The binder, a nanobody, covers a mostly helical surface on a histidine kinase from Alphaproteobacteria, where small and aliphatic side chains lie among arginines and a glutamate. The target sequence may represent a single domain of the protein. All structures and binding outcomes described here are computed predictions, not measurements.

Target: MDRSNVIGLFIDDAPVLSSLQFSLATEGLTTIEGDRASSGIPAEGLLVIDQSYQDDGLRFLAELRERGCAALAIILVTNPNPLFRTRAGALGAHIIEKPLLGDELSDAISALLGQQKAA

Starting nanobody: QVQLVETGGGLVQPGGSLRLSCTASGFTFNNHLMHWVRQAPGKGLEWLSGIIAGTGRTFYADSVKGRFTISRDNAKNTLYLQMNSLQPDDTAVYFCAKLDITSEDITPGYWGQGTQVTVSS

Folding the sequences together gives this model.
């Protein structure tokens, strides 16, 4: 079985990035920092993108999609308005609202990866 | 030159079904995330559904999830939207599009003339 569960973390806030790397690792998930992942996210991978990554996380995702990136995507956002939800949907991004609670992110990652494989 | 041509619209009663088609030319259809959007009278564009290139993973707005199904036939450069359980609120001009999402709004990068769908008794 191909376990290309590469999780790219595209998060500019270093304390948040470190915290997520740690918590996801304790759940058994392998993560790559955005700087190293931006050039080669595989189609079977998953992206976690903060809304403010490179000033506009959804714009960053749109550029990846234009380059053919088909990876699953999660966008982390505070108080998303309806337009933001529509933009995220059009880019195939699952929304998780900040602040992150408990295992919310790792559960979402596992659910999305499980749905991909169950199909 | 890029061309997107929508067909399959029409008048249908509430609860009915329609299948829209969109034939693409002038660009590499198979390499792009493609969308269906609609514009109801007096309203802005509403994104409905998208389908990723290659494997064809699909996405839907909550308003149409479970009722509409997007698909593509890359050999025919054709995008489809199967619409079931249509309601009067679904009345709109429907467009297939390659969207420009690098802006703060969703705007069509490429889109067709649209096809009218009217749901009325």
């Amino acid at each position: 079985m191909d376990r290309s569960n590469v999780i790219g973390l595209f998060i500019d806030d270093a304390p948040v990035l470190s915290s997520l790397q740690f918590s996801l690792a304790t759940e058994g998930l392998t993560t790559i920092e955005g700087d190293r992942a931006s050039s080669g996210i595989p189609a079977e991978g998953l992206l976690v993108i903060d809304q403010s990554y490179q000033d506009d996380g959804l714009r960053f995702l749109a550029e990846l999609r234009e380059r053919g990136c088909a990876a699953l995507a999660i966008i982390l956002v505070t108080n998303p308005n309806p337009l933001f939800r529509t933009r995220a949907g059009a880019l195939g991004a699952h929304i998780i609202e900040k602040p992150l609670l408990g295992d919310e992110l790792s559960d979402a990652i596992s659910a999305l990866l499980g749905q991909q494989k169950a199909a | 030159q890029v061309q997107l041509v929508e067909t399959g619209g029409g008048l249908v009663q509430p609860g009915g079904s329609l299948r829209l088609s969109c034939t693409a030319s002038g660009f590499t259809f198979n390499n792009h995330l493609m969308h269906w959007v609609r514009q109801a009278p007096g309203k802005g564009l509403e994104w409905l559904s998208g389908i990723i290139a290659g494997t064809g993973r699909t996405f839907y707005a909550d308003s149409v999830k479970g009722r509409f199904t997007i698909s593509r036939d890359n050999a025919k450069n054709t995008l489809y939207l199967q619409m079931n359980s249509l309601q009067p609120d679904d009345t709109a001009v429907y467009f297939c599009a390659k969207l420009d999402i690098t802006s703060e709004d969703i705007t069509p990068g490429y889109w067709g003339q649209g096809t009218q769908v009217t749901v009325s008794s």

Numbering is sequential along each chain and follows no antibody scheme. Each round makes replacements in the running best, initially the starting nanobody.

## Round 1: positions 33 and 105

Leucine 33 changes to alanine and aspartate 105 to asparagine. Leu33, in CDR1, rests against target Arg65, while Asp105, in CDR3, grazes target Leu83. Predicted affinity falls sharply, and the variant cannot be placed reliably. Lost packing against Arg65 is plausible, but neither replacement is isolated.

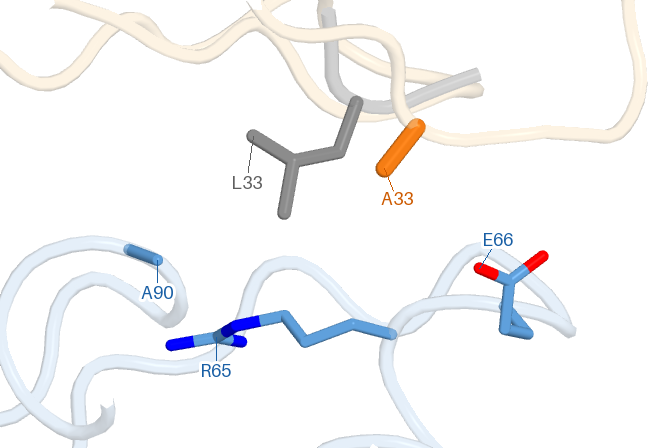
Leucine 33 (old, gray) to alanine (new, orange), with target Arg65, Glu66 and Ala90 (blue). Each close-up shows one of several predicted models, with close polar atoms joined by dashes; the text goes by what most predictions agree on, which may be fewer bonds.

## Round 2: positions 104 and 106

In CDR3, glutamate 104 changes to tryptophan and isoleucine 106 to threonine. Glu104 brushes target Leu83 and Arg87; Ile106 lies against target Thr86 and Arg87. The variant underperforms in silico. Its placement is uncertain, and either added bulk or reduced hydrophobic contact could be responsible.

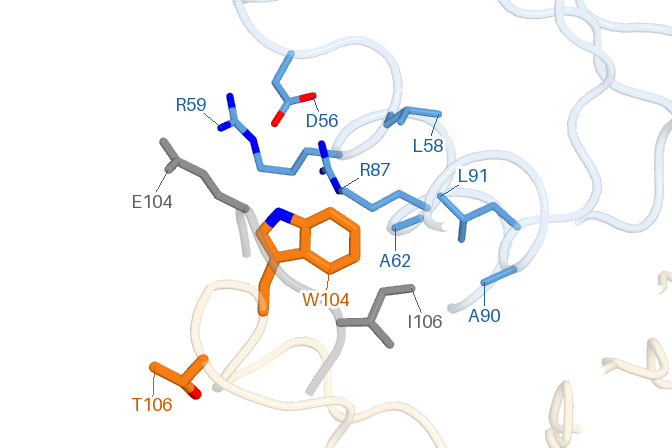
Glutamate 104 to tryptophan and isoleucine 106 to threonine, overlaid on the earlier pose near target Arg59, Arg87 and Ala90.

## Round 3: positions 102 and 106

Threonine 102 changes to asparagine and isoleucine 106 to tyrosine. Thr102 skims target Arg59 and Ala62, while Ile106 meets target Thr86 and Arg87. This is a poorer predicted binder, with no dependable pose. Position 106 may prefer an aliphatic side chain, although it is not changed alone.

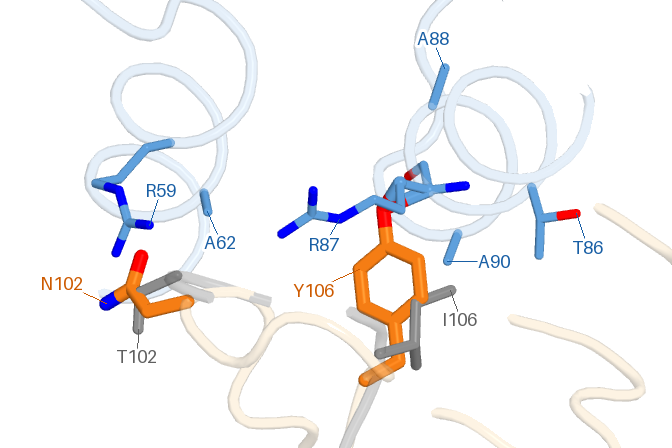
Threonine 102 to asparagine and isoleucine 106 to tyrosine, with target Arg59, Ala62, Thr86 and Arg87.

## Round 4: position 35

Histidine 35, a CDR1 residue touching target Ala90, changes to alanine. Predicted affinity drops steeply. No reliable complex emerges, possibly because a methyl group cannot fill the space opposite so small a target residue.

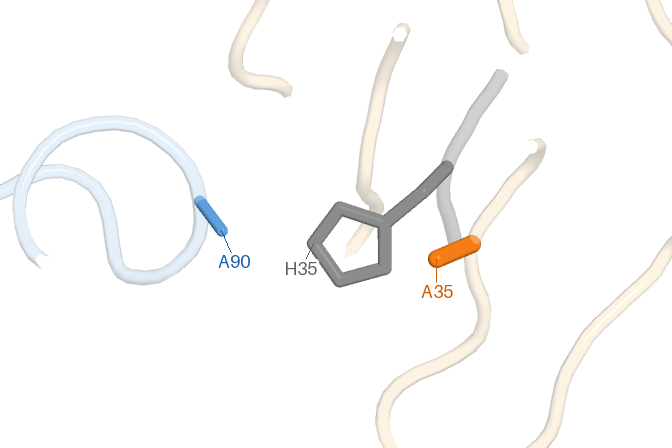
Histidine 35 to alanine, with target Ala90.

## Round 5: position 57

In CDR2, arginine 57 changes to phenylalanine. Arg57 lies against target Leu72 and hydrogen-bonds to the target's Ala70 backbone and Gln116. The design underperforms in silico. Phe57 keeps the Leu72 contact but its ring cannot donate hydrogen bonds, which probably explains the decline.

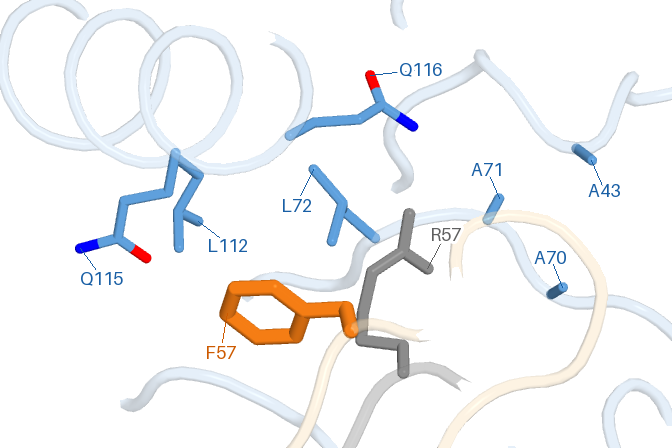
Arginine 57 to phenylalanine, with target Ala70, Leu72 and Gln116.

## Round 6: position 99

Leucine 99, a CDR3 residue that just reaches target Glu66, changes to asparagine. The result is a much poorer predicted binder, without a credible pose. So slight a contact does not explain this; the leucine may instead support the loop's shape.

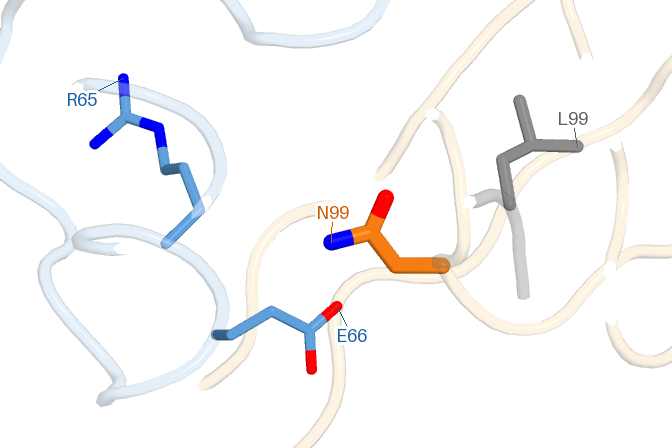
Leucine 99 to asparagine, overlaid on the earlier pose with target Arg65 and Glu66.

## Round 7: position 52

Isoleucine 52, in CDR2 against target Arg65 and Ala70, changes to phenylalanine. Predicted affinity rises, and this becomes the running best. Phe52 keeps both partners, binder Arg57 adds a hydrogen bond to the target's Ala71 backbone, and binder Phe59 gains target Ala90. The larger ring may seat CDR2 better, despite Arg57 now approaching the like-charged target Arg65.

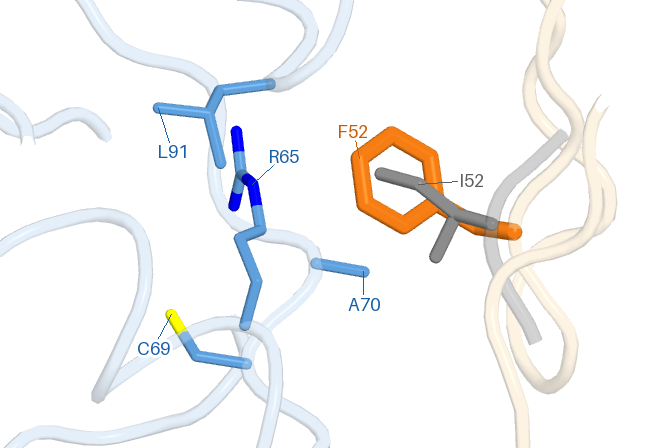
Isoleucine 52 to phenylalanine, with target Arg65, Cys69, Ala70 and Leu91.

## Round 8: positions 33 and 103

Leucine 33 changes to phenylalanine and serine 103, in CDR3, to threonine. In the running best they lightly touch target Ala90 and Arg87, respectively. The pair underperforms heavily in silico and has no trustworthy placement. Both side chains grow, so crowding at either site is possible.

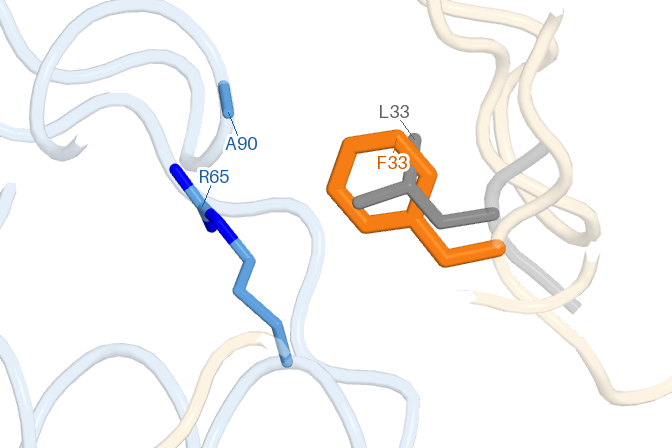
Leucine 33 to phenylalanine, with target Arg65 and Ala90.

## Round 9: positions 35 and 104

Histidine 35 changes to glutamate and glutamate 104 to lysine. His35 sits against target Ala90; Glu104 grazes target Leu83 and Arg87. Predicted affinity falls markedly, leaving the pose unresolved. Burying an acid beside Ala90 or bringing a positive charge toward Arg87 could each be costly.

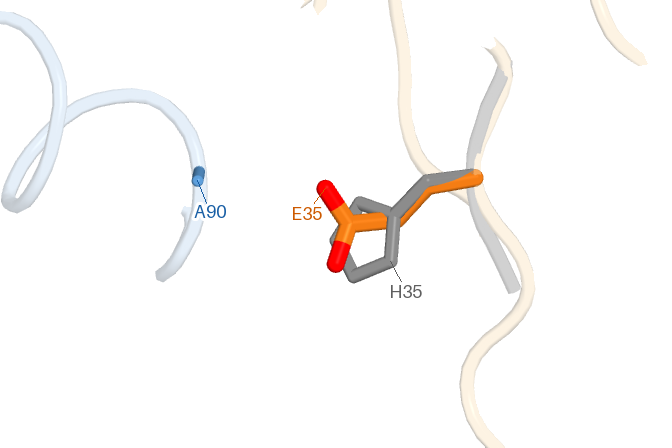
Histidine 35 to glutamate, overlaid on the earlier pose with target Ala90.

## Round 10: positions 104 and 105

Glutamate 104 changes to aspartate and aspartate 105 to glycine. Both old residues brush target Leu83, and Glu104 also reaches target Arg87. The variant outperforms the running best in silico and replaces it. The new residues make only light contacts, but binder Ile101 gains packing against target Arg87 and Ala90 as binder Ile106 leaves Arg87. Glycine's flexibility may let CDR3 settle differently, though either replacement could contribute. Binder Asp100 also now lies near the like-charged target Glu66.

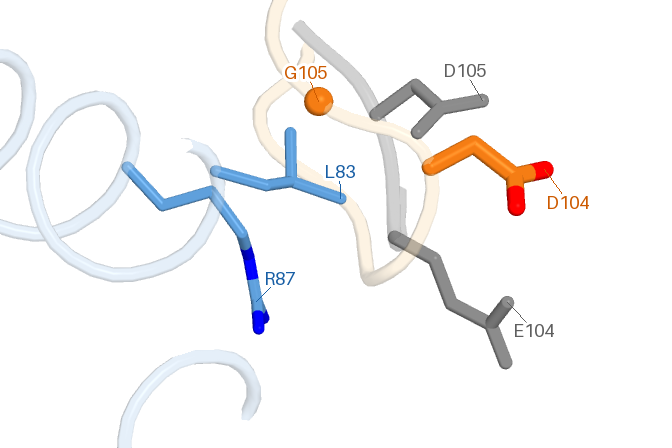
Glutamate 104 to aspartate and aspartate 105 to glycine, with target Leu83 and Arg87.

## Round 11: positions 107 and 108

Threonine 107 changes to aspartate and proline 108 to lysine. Neither CDR3 residue touches the target consistently. This design is a better predicted binder, and both replacements are carried forward. The new residues also lack steady contacts, but binder Asp100 no longer sits close to target Glu66, suggesting indirect relief of repulsion.

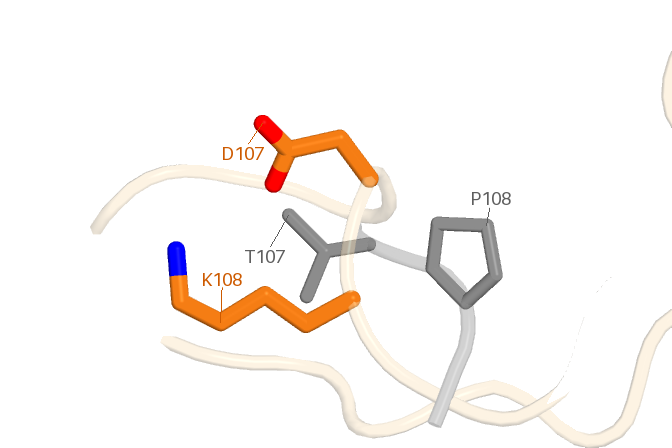
Threonine 107 to aspartate and proline 108 to lysine, with no target residue close enough to draw.

## Round 12: positions 33 and 101

Leucine 33 changes to isoleucine and isoleucine 101 to valine. Leu33 contacts target Arg65, and Ile101, in CDR3, covers target Arg87, Ala90 and Leu91. Predicted affinity is essentially unchanged, so the running best stands. Ile33 keeps Arg65, Val101 loses Ala90, and binder Phe59 loses Leu91. These similar aliphatic residues apparently preserve enough packing.

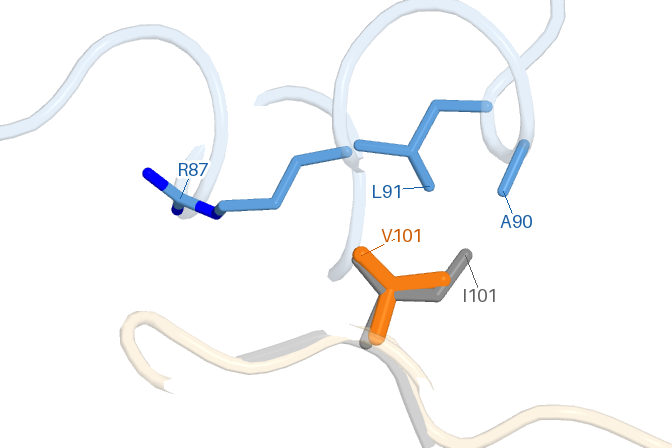
Isoleucine 101 to valine, with target Arg87, Ala90 and Leu91.

## Round 13: position 55

Threonine 55, a CDR2 residue skimming target Ala70, changes to phenylalanine. The variant roughly ties in silico and is not kept. Phe55 finds no steady target partner, suggesting a peripheral position.

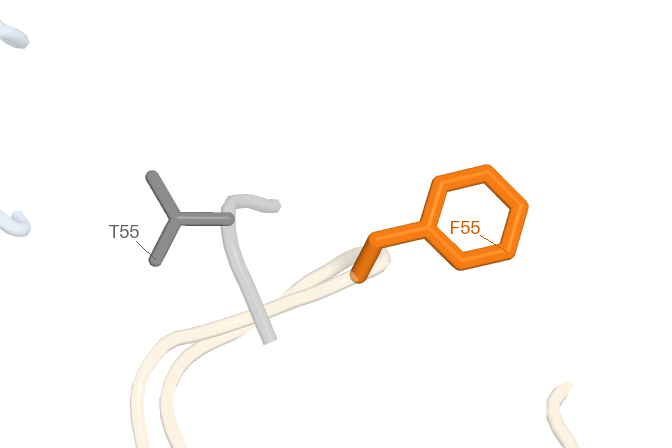
Threonine 55 to phenylalanine, with the old binder overlaid on the new pose and no target residue close enough to draw.

## Round 14: positions 99 and 103

Leucine 99 changes to isoleucine and serine 103 to arginine. Leu99 now grazes target Ala90, and Ser103 lightly touches target Asp56, Leu83 and Arg87. A far poorer predicted binder results, with no reliable pose. Altered branching might disturb the loop, or Arg103 might crowd and repel target Arg87.

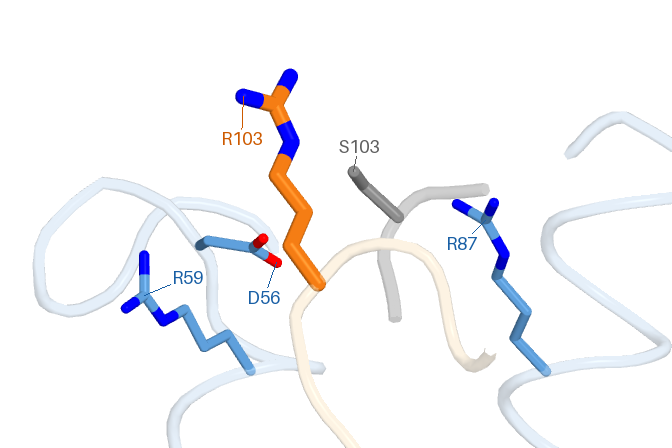
Serine 103 to arginine, with target Asp56, Arg59 and Arg87.

## Round 15: positions 98 and 101

In CDR3, lysine 98 changes to glycine and isoleucine 101 to leucine. Lys98 forms a salt bridge with target Glu66; Ile101 covers target Arg87, Ala90 and Leu91. Predicted affinity falls. Leu101 retains Ala90 and Leu91, both it and binder Ser103 make backbone hydrogen bonds to Arg87, and binder Thr102 gains target Ala62. However, the salt bridge disappears and binder Asp100 again nears Glu66, a likely penalty that this pair does not isolate.

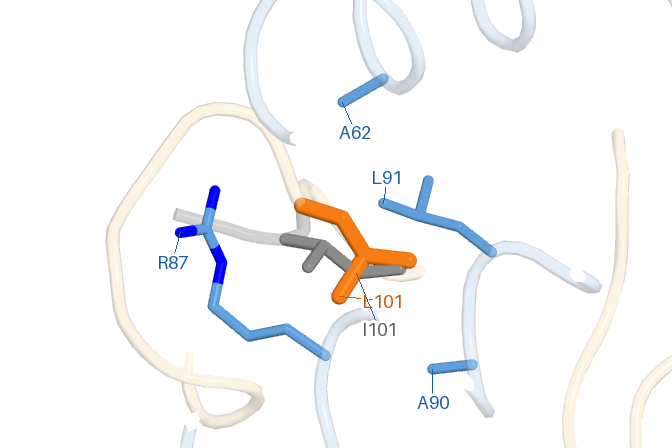
Isoleucine 101 to leucine, with target Ala62, Arg87, Ala90 and Leu91.

## Round 16: positions 57 and 101

Arginine 57 changes to threonine and isoleucine 101 to valine. Arg57 hydrogen-bonds to the target backbone at Ala70 and Ala71 and touches Leu72; Ile101 meets target Arg87, Ala90 and Leu91. The variant greatly underperforms in silico. Thr57 holds no steady contact, and Val101 loses Ala90. Because valine is tolerated in round 12, losing the arginine is the likelier cause.

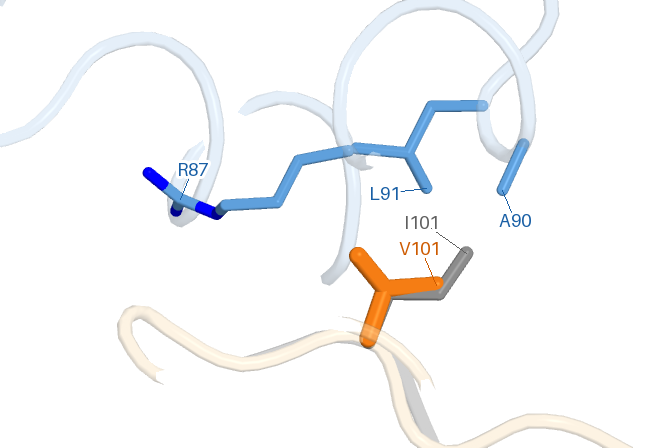
Isoleucine 101 to valine, with target Arg87, Ala90 and Leu91.

## Round 17: position 105

Glycine 105, which brushes target Leu83 and Arg87, changes back to aspartate. Predicted affinity falls sharply, and placement becomes uncertain. Those light contacts explain little. Since earlier designs accommodate Asp105, the remodelled loop may need glycine's flexibility or resist another acid near binder Asp104 and Asp107.

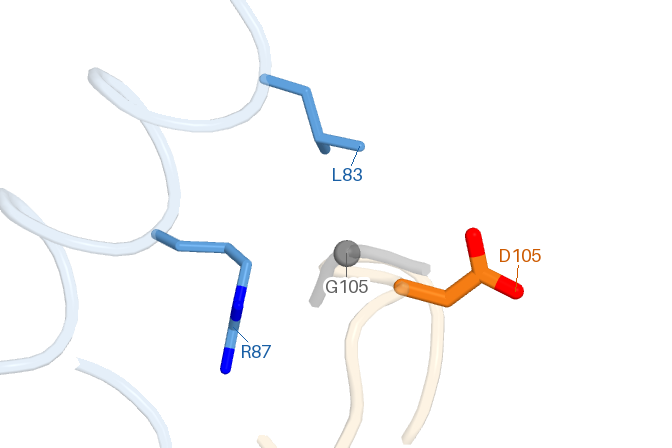
Glycine 105 to aspartate, with target Leu83 and Arg87.

## Overall best and target preferences

The round 11 design is the overall best and a far better predicted binder than the start. It carries Phe52, Asp104, Gly105, Asp107 and Lys108, and its interface is modelled with confidence.

Final nanobody: QVQLVETGGGLVQPGGSLRLSCTASGFTFNNHLMHWVRQAPGKGLEWLSGIFAGTGRTFYADSVKGRFTISRDNAKNTLYLQMNSLQPDDTAVYFCAKLDITSDGIDKGYWGQGTQVTVSS

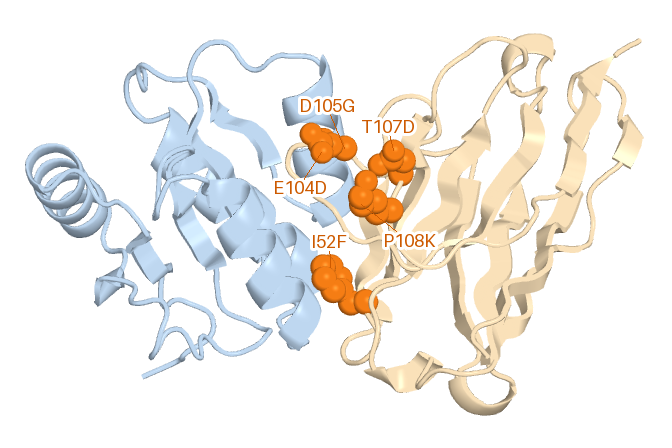
The final complex, with the target pale blue, the binder pale orange and side chains that differ from the start as orange spheres.

The predictions favor aromatic and aliphatic cover over the target stretch from Thr86 to Gly92, supplied by binder His35, framework Trp47, Phe59, Ile101 and Ile106. Against target Arg65, they favor a medium aliphatic residue at binder position 33 and an aromatic ring at 52. Long, basic side chains provide the polar anchors: binder Arg57 reaches the target backbone at Ala70 and Ala71, and binder Lys98 pairs with target Glu66. Binder Thr102 adds a backbone hydrogen bond to target Arg87.

Binder residues with little direct contact also matter, with the predictions favoring Leu99, Gly105 and the Asp107–Lys108 pair. Single replacements argue against shrinking His35, making Leu99 polar, removing Arg57's hydrogen bonds or restoring Asp105. Less certainly, paired replacements argue against large size changes at 33, extra bulk at 103 or 104, and giving up Lys98 or Ile106.